Designing a minibinder against a Crudevirinae peptidase

The target is a peptidase from Crudevirinae, and the chain shown may be only one domain of it. The binder is a minibinder of 88 residues, with four strands and two helices. Every structure and every binding outcome described here is computed; none has been measured.

Target sequence: MDFKIPDEFNLGGSNIKVNVVDRCDNNALGTCLLAEGCINIADTFNKDNKQNNNVKVNTFFHELTHAILDTMGEVELSGNEKFVCCFSSFLTEAINSFKYNNK

Starting binder sequence: REQVEVAQNESLDEALDFIRDFVAEDLEVDEEEFEELLERVERVEPDRAVPHPMDVKKKGKEAFLSVMVFKNEDGSYDVIMELIEEEN

Computed backbone of the complex, before any changes:
Amino acid sequence: MDFKIPDEFNLGGSNIKVNVVDRCDNNALGTCLLAEGCINIADTFNKDNKQNNNVKVNTFFHELTHAILDTMGEVELSGNEKFVCCFSSFLTEAINSFKYNNK
Amino acid sequence: REQVEVAQNESLDEALDFIRDFVAEDLEVDEEEFEELLERVERVEPDRAVPHPMDVKKKGKEAFLSVMVFKNEDGSYDVIMELIEEEN
């Protein structure tokens, strides 16, 4: 399945920009800067290796999970990386396996 | 998303070796859970994600390991290893 990372989307009455950048700070694969209204996704891992789309999609859902939880006011759960990692990884699996019947 | 290891591997054997090497460096894992993880990686379908979270220990402290594997149509594998450690 070819999920396309959006350029922007709406969440909780705000518009969130999604930036695919060469590198994020501290070699992060992604960051959620909700106060700045953006999510950043790294286009590379390590110095010169470009990430495949599925890896970037997994990172996008990881940051989106943070954004949703923060918007819900669930700050403790958003800070729980075990929960966020697990939820977003299974969300990625589910979305990557979507199948549609004809018609 | 920080402190994540990513590998692009040409074959299943290389992907399995990457995972084994990551764990063998300094993690304590349940052997049965780890064997289940490796078996799931062996069965991964093209363009599918296979998450396998597990509780581990690193240097005697509780930690959480998440392994995500994508099998590409060309037979290569992307592996993401995320180790989440508790802070004291």

The starting design lays its strands across two target helices and nearby loops. On strand 1, the binder's R1 bonds through its backbone to the target's L29 and G30, V4 and V6 pack on L29, and V6 and Q8 reach F45. On strand 2, P51 and P53 pack around the target's F90, D55 forms a salt bridge with K82, and R48 lies near N96 and S97. On strand 3, F64 covers K82, M68 meets S89 and T92, and F70 packs against N54, V55, N58 and T92. On strand 4, D78 hydrogen-bonds to N52, I80 packs on V55, and I84 packs on E81 and C85. E82 packs on C85 but also sits close to E81, which carries the same charge.

The first variant carries Q8R, on strand 1. In the starting design, Q8 packs on the target's F45 and its side chain hydrogen-bonds to the backbone of K50. Predicted effect on affinity, Q8R: none expected. R8 keeps both contacts, which probably explains the tie, even though it adds a positive charge. The starting design remains the running best.

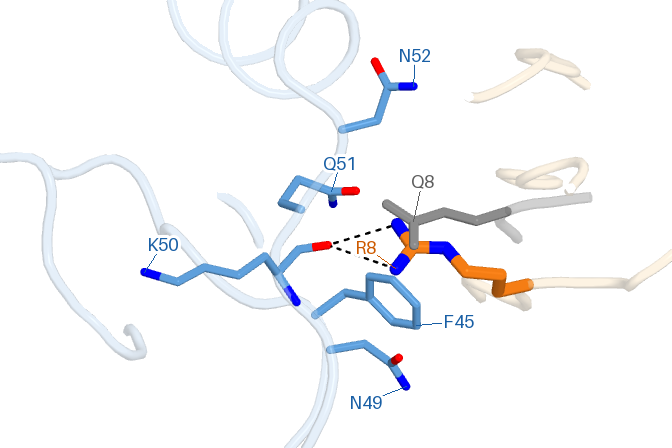
Close-up of Q8R near the target's F45, N49, K50, Q51 and N52, with the old side chain in gray, the new one in orange and the target's residues in blue. Only one of the repeated predictions is pictured each time, with dashes for its possible hydrogen bonds; the text follows the consensus of the predictions, so the two can differ.

The next variant carries P51L, on strand 2. P51 packs on the target's S89, F90 and E93. Basically, P51L pushes predicted binding downward. L51 still packs on S89 and F90 but loses E93, and the binder's R1 lets go of L29 and G30. Leucine's larger side chain may suit this spot poorly. The edit is dropped.

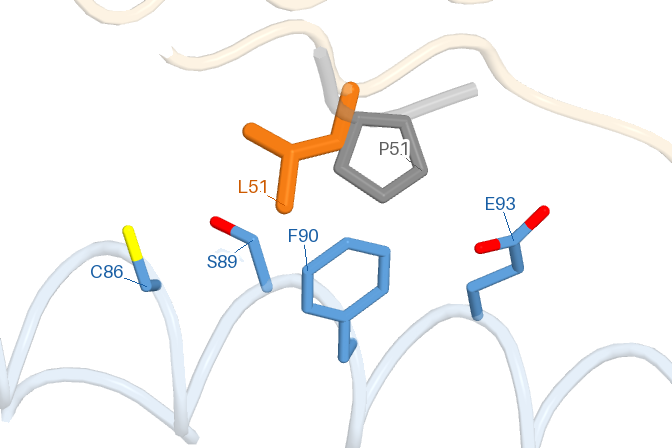
Close-up of P51L beside the target's C86, S89, F90 and E93.

R40H/F64M changes helix 2 and strand 3 together. R40 only grazes the target's E93 in the starting design, while F64 packs on K82. Think of R40H/F64M as a predicted downgrade to binding. H40 makes no lasting contact with the target. M64 holds K82 and adds C85 and C86, so a longer contact list does not bring a better prediction here. R1's contacts are lost again, and the pair cannot be split into separate effects. The starting design still stands.

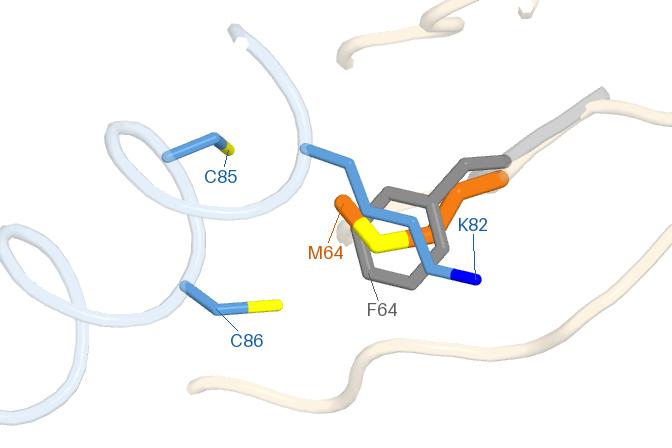
Close-up of F64M beside the target's K82, C85 and C86.

V6K/D78K puts lysines on strands 1 and 4. V6 packs on the target's L29 and F45; D78 hydrogen-bonds to N52 and packs on N52 and V55. For the V6K/D78K variant, we'd expect binding to be far weaker than the running best's. The whole binder shifts in the model. K6 now bonds to N27 and to the backbone of F45, while K78 packs on F45 and bonds to the backbone of K50. A likely reason is that charge replaces a greasy side chain at 6 and is reversed at 78, though the two edits are not separated. Neither is kept.

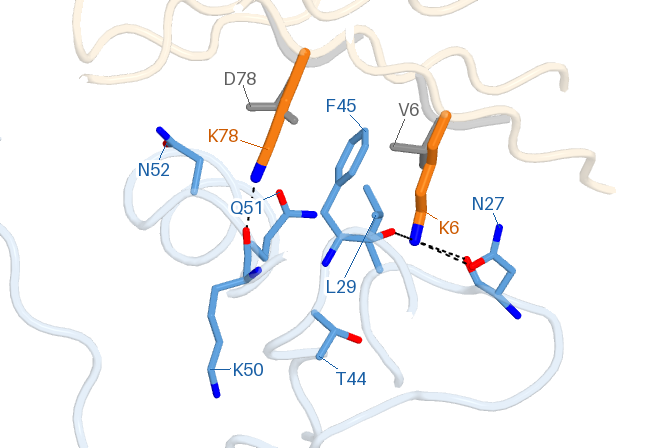
Close-up of V6K/D78K, with the old binder laid onto the new pose, near the target's N27, L29, T44, F45, K50, Q51 and N52.

P51A returns to strand 2, where P51 still packs on the target's S89, F90 and E93. When introduced into this binder, P51A improves predicted binding to the target. A51 keeps all three contacts and adds a hydrogen bond from its own backbone to E93. The smaller side chain probably suits this surface. R1's contacts disappear here too, so their loss alone cannot account for the weaker P51L. P51A is carried forward in the new running best.

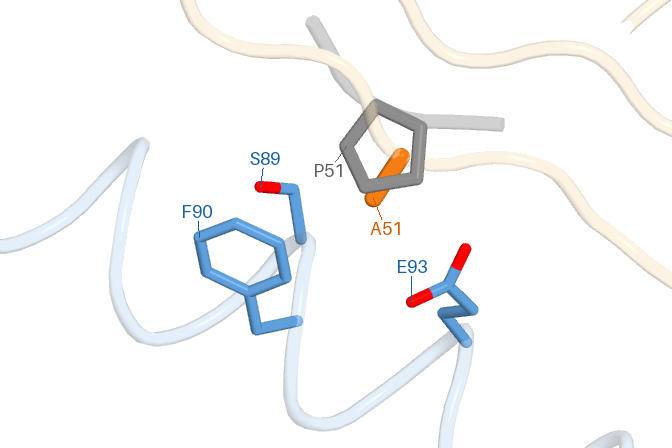
Close-up of P51A beside the target's S89, F90 and E93.

Q8H/L12A is built on that design. Q8 now packs on the target's F45, Q51, N52 and V55 and bonds to the backbones of K50 and N52; L12, on helix 1, has no lasting target contact. Once Q8H/L12A is introduced, the binder becomes a weaker binder by prediction. H8 does little more than brush N52, and the binder's N9 loses its hydrogen bond to N52. The lost contacts around position 8 may explain the drop, but a contribution from L12A cannot be excluded. The running best is unchanged.

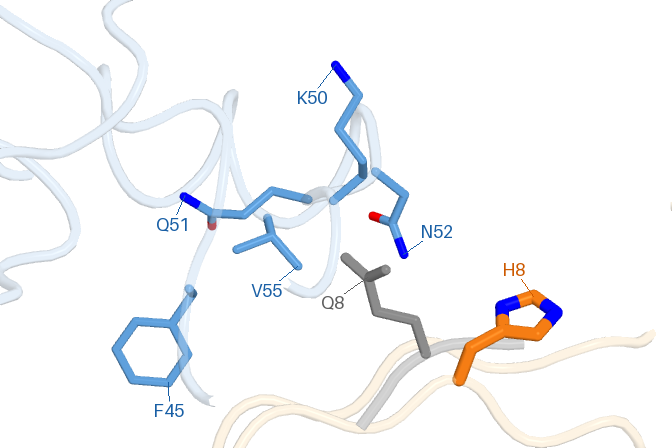
Close-up of Q8H near the target's F45, K50, Q51, N52 and V55.

I80F changes strand 4, where I80 packs on the target's V55 and N58. Predicted effect on affinity, I80F: detrimental. F80 keeps V55 but exchanges N58 for L29. The bulkier aromatic ring may fit less well, although the contacts alone do not settle the matter. I80 stays.

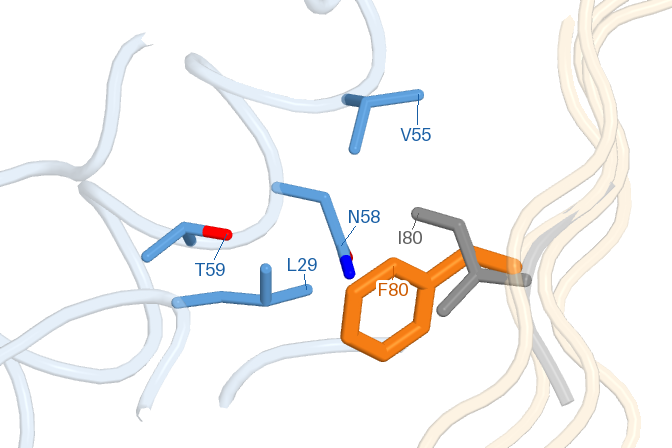
Close-up of I80F near the target's L29, V55, N58 and T59.

R40Q tests helix 2 alone. In the running best, R40 forms a salt bridge with the target's E93. Basically, R40Q pushes predicted binding downward. Q40 has no lasting target contact, and the binder's Q8 also loses F45, Q51 and its bond to the backbone of K50. Glutamine is uncharged and cannot replace the salt bridge, which is a probable reason for the decline. R40 is retained.

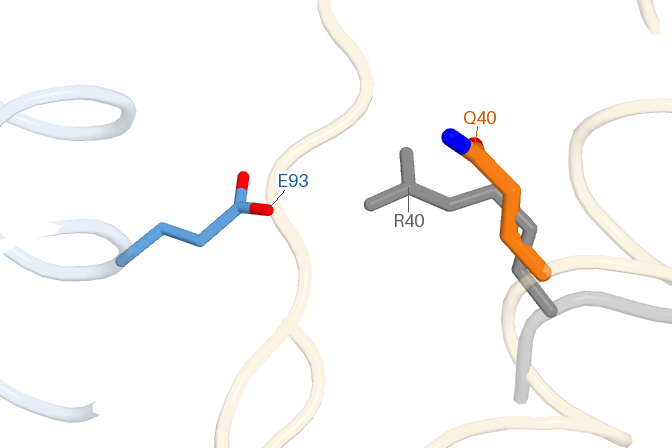
Close-up of R40Q beside the target's E93.

D47E/R48Q alters two neighbors on strand 2. D47 lies close to the target's D2, with like charges facing each other; R48 hydrogen-bonds to the backbone of N96 and packs on S97. Think of D47E/R48Q as a downgrade to predicted binding. E47 gains a backbone-to-backbone bond with M1 but keeps the like charge near D2. Q48 still packs on S97 without the bond to N96, a loss that may matter, though the edits are not isolated. Both are set aside.

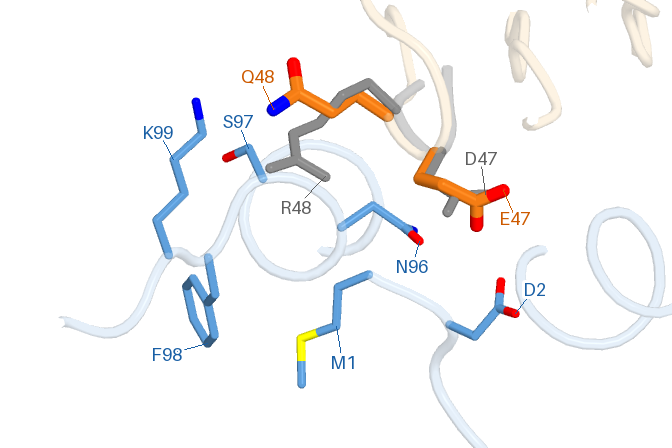
Close-up of D47E/R48Q near the target's M1, D2, N96, S97, F98 and K99.

R48K/A51K places two lysines on the same strand. R48 has the contacts just described, and A51 packs on the target's S89, F90 and E93 while its backbone bonds to E93. For the R48K/A51K variant, we'd expect binding to be far weaker than the running best's. The model finds no reliable placement for this binder, so no new contacts can be read. A long, charged side chain at the small position 51 is a plausible cause, but R48K came with it. The running best holds.

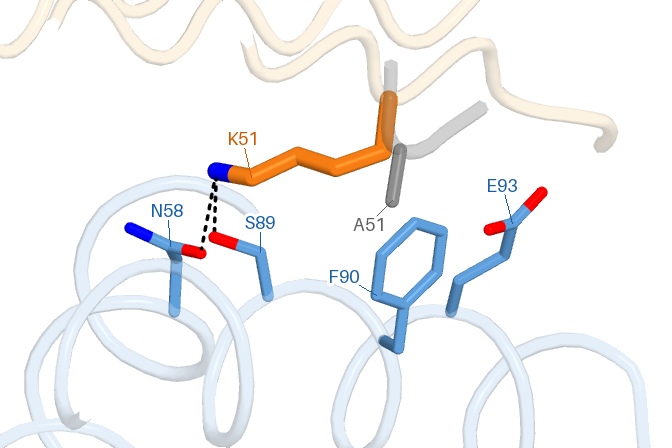
Close-up of A51K near the target's N58, S89, F90 and E93.

V6I/R40K combines strand 1 with helix 2. V6 packs on the target's F45 and V55, and R40 pairs with E93. When introduced into this binder, V6I/R40K impairs predicted binding to the target. I6 packs on L29 and V55 but gives up F45. K40 keeps the positive charge yet makes no lasting contact, and Q8 again loses F45, Q51 and the backbone of K50. The missing salt bridge is a likely contributor. Neither edit is adopted.

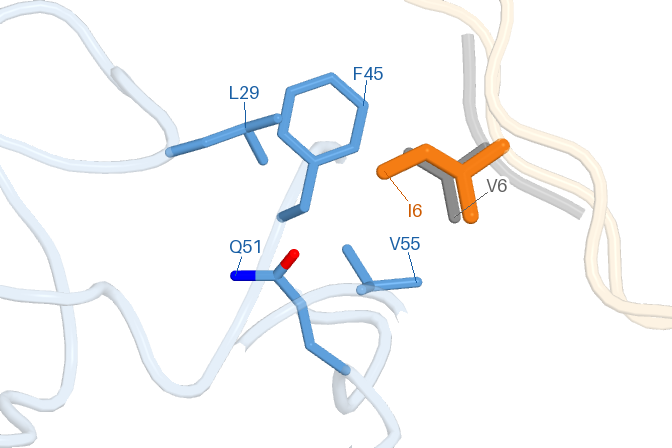
Close-up of V6I near the target's L29, F45, Q51 and V55.

N9K sits at the end of strand 1, where N9 hydrogen-bonds to the target's N52. Once N9K is introduced, the binder becomes a weaker binder in the prediction. K9 has no lasting target contact, and Q8 suffers the same losses as in the previous variant. Replacing a small neutral side chain with a long charged one may disturb this edge. N9 remains.

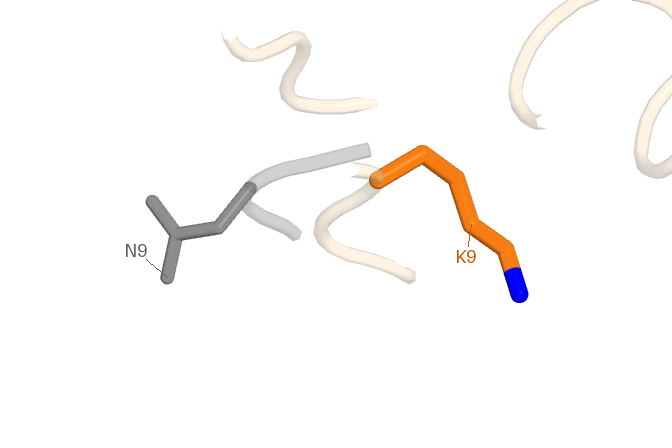
Close-up of N9K, with the old binder laid onto the new pose and no target residue close enough to be drawn.

E86Q lies in a loop near the binder's end, where E86 makes no lasting target contact. Predicted effect on affinity, E86Q: none expected. Q86 just reaches the target's K82, and Q8 no longer packs on F45. The position's slight involvement with the target probably explains the tie. The running best keeps E86.

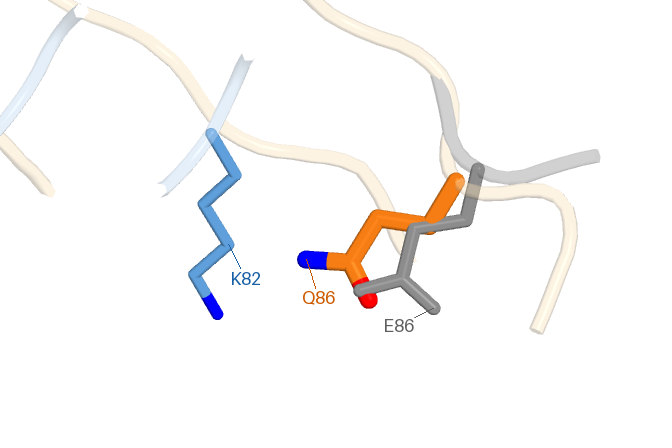
Close-up of E86Q beside the target's K82.

N9T/D78K changes strands 1 and 4. N9 bonds to the target's N52; D78 bonds to N52 and N54 and packs on N52. Basically, N9T/D78K pushes predicted binding sharply downward. No trustworthy placement emerges, so the new contacts are unknown. Reversing the charge at 78 is a plausible cause, but N9T is not tested alone. The variant is discarded.

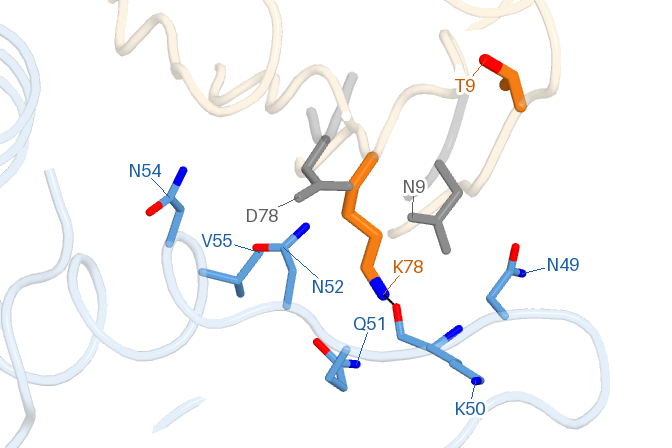
Close-up of N9T/D78K near the target's N49, K50, Q51, N52, N54 and V55.

R48S isolates a position seen earlier only in pairs. R48 bonds to the backbone of the target's N96 and packs on S97. Think of R48S as a downgrade to predicted binding. S48 barely meets either residue, and Q8 loses F45, Q51 and the backbone of K50. New contacts by the binder's S66 and F70 do not make up the difference. Serine is probably too short to replace arginine's reach. R48 stays.

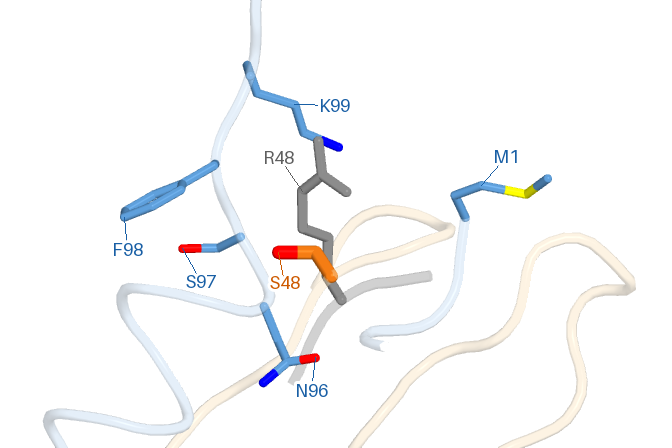
Close-up of R48S near the target's M1, N96, S97, F98 and K99.

R40M/E82R pairs helix 2 with strand 4. R40 forms its salt bridge with the target's E93, while E82 sits near the like-charged E81. For the R40M/E82R variant, we'd expect binding to be weaker than the running best's. R82 packs on H62 and C85, but M40 makes no lasting contact and Q8's contacts shrink once more. Losing the charge at 40 may outweigh any gain at 82; the pair leaves this open. The running best is unchanged.

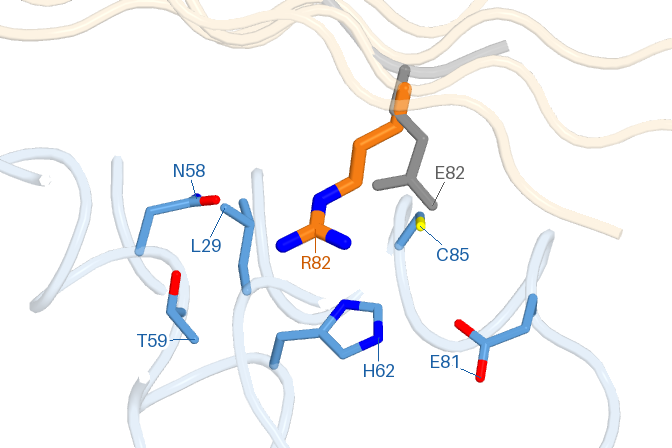
Close-up of E82R near the target's L29, N58, T59, H62, E81 and C85.

A49S/E82Y edits strands 2 and 4. A49 lightly touches the target's E93 and N96, and E82 still faces E81. When introduced into this binder, A49S/E82Y improves predicted binding to the target. S49 hydrogen-bonds to N96, and Y82 packs on H62 and C85. Removing the like charge beside E81 may help, but the credit cannot be divided between the edits. N9's bond to N52 and Q8's packing on F45 are gone, so neither is essential to a better prediction. Both edits join the running best.

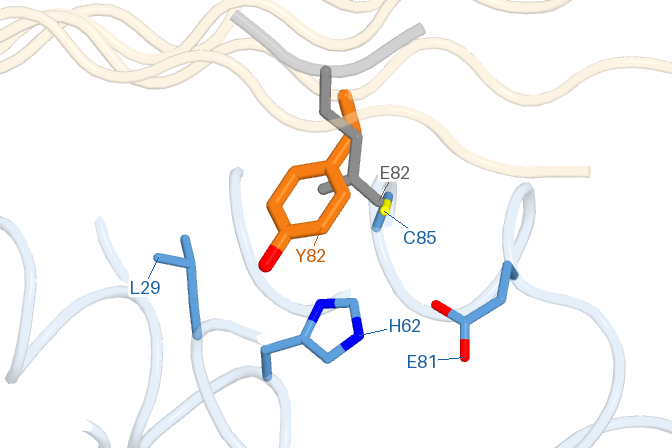
Close-up of E82Y near the target's L29, H62, E81 and C85.

This variant is the overall best. It carries A49S, P51A and E82Y, and its predicted binding is far better than the starting design's.

Final binder sequence: REQVEVAQNESLDEALDFIRDFVAEDLEVDEEEFEELLERVERVEPDRSVAHPMDVKKKGKEAFLSVMVFKNEDGSYDVIMYLIEEEN

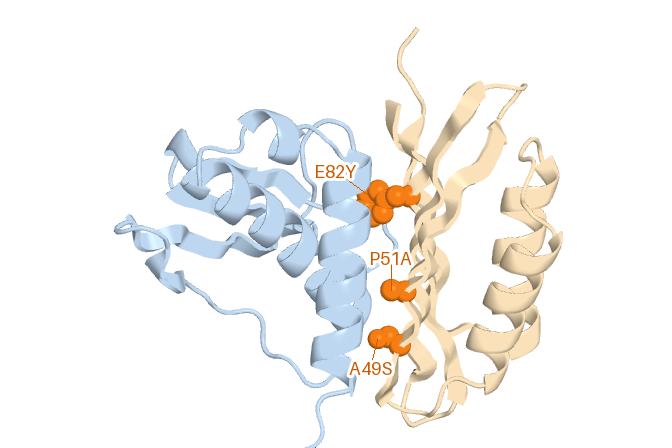
The whole final complex, with the target in pale blue, the binder in pale orange and the side chains that differ from the start as orange spheres.

The predictions favor a binder that fits closely against the target's S89, F90 and E93. Position 51 wants a small side chain: alanine beats proline, leucine does worse than proline, and lysine fails alongside R48K. Position 40 wants arginine, paired with the target's E93. Glutamine alone weakens the prediction, and histidine, lysine and methionine all appear in weaker pairs.

Near the target's N96 and S97, arginine is favored at 48. Serine alone is worse, and glutamine and lysine fare badly in pairs. The final model shows R48 packing on S97 but not its earlier bond to N96, so that bond may not be the whole reason. Serine at 49 offers another polar contact with N96.

On strand 4, position 82 seems to favor an uncharged aromatic side chain over glutamate beside the target's E81, though tyrosine was tested only with A49S. Isoleucine suits position 80 better than phenylalanine. Aspartate at 78 bonds to N52 and N54, and both variants with lysine there do far worse, each with a second edit present.

On strand 1, a greasy side chain at 6 suits the target's L29, F45 and V55. Valine is the safe choice, since lysine and isoleucine were tried only in losing pairs. Q8 is best kept for its bonds to the backbones of K50 and N52; arginine matched it in the starting design. Lysine at 9 is best avoided, even though N9's own bond proves dispensable. Above all, the predictions warn against bulk at 51, lost charge at 40 and reversed charge at 78.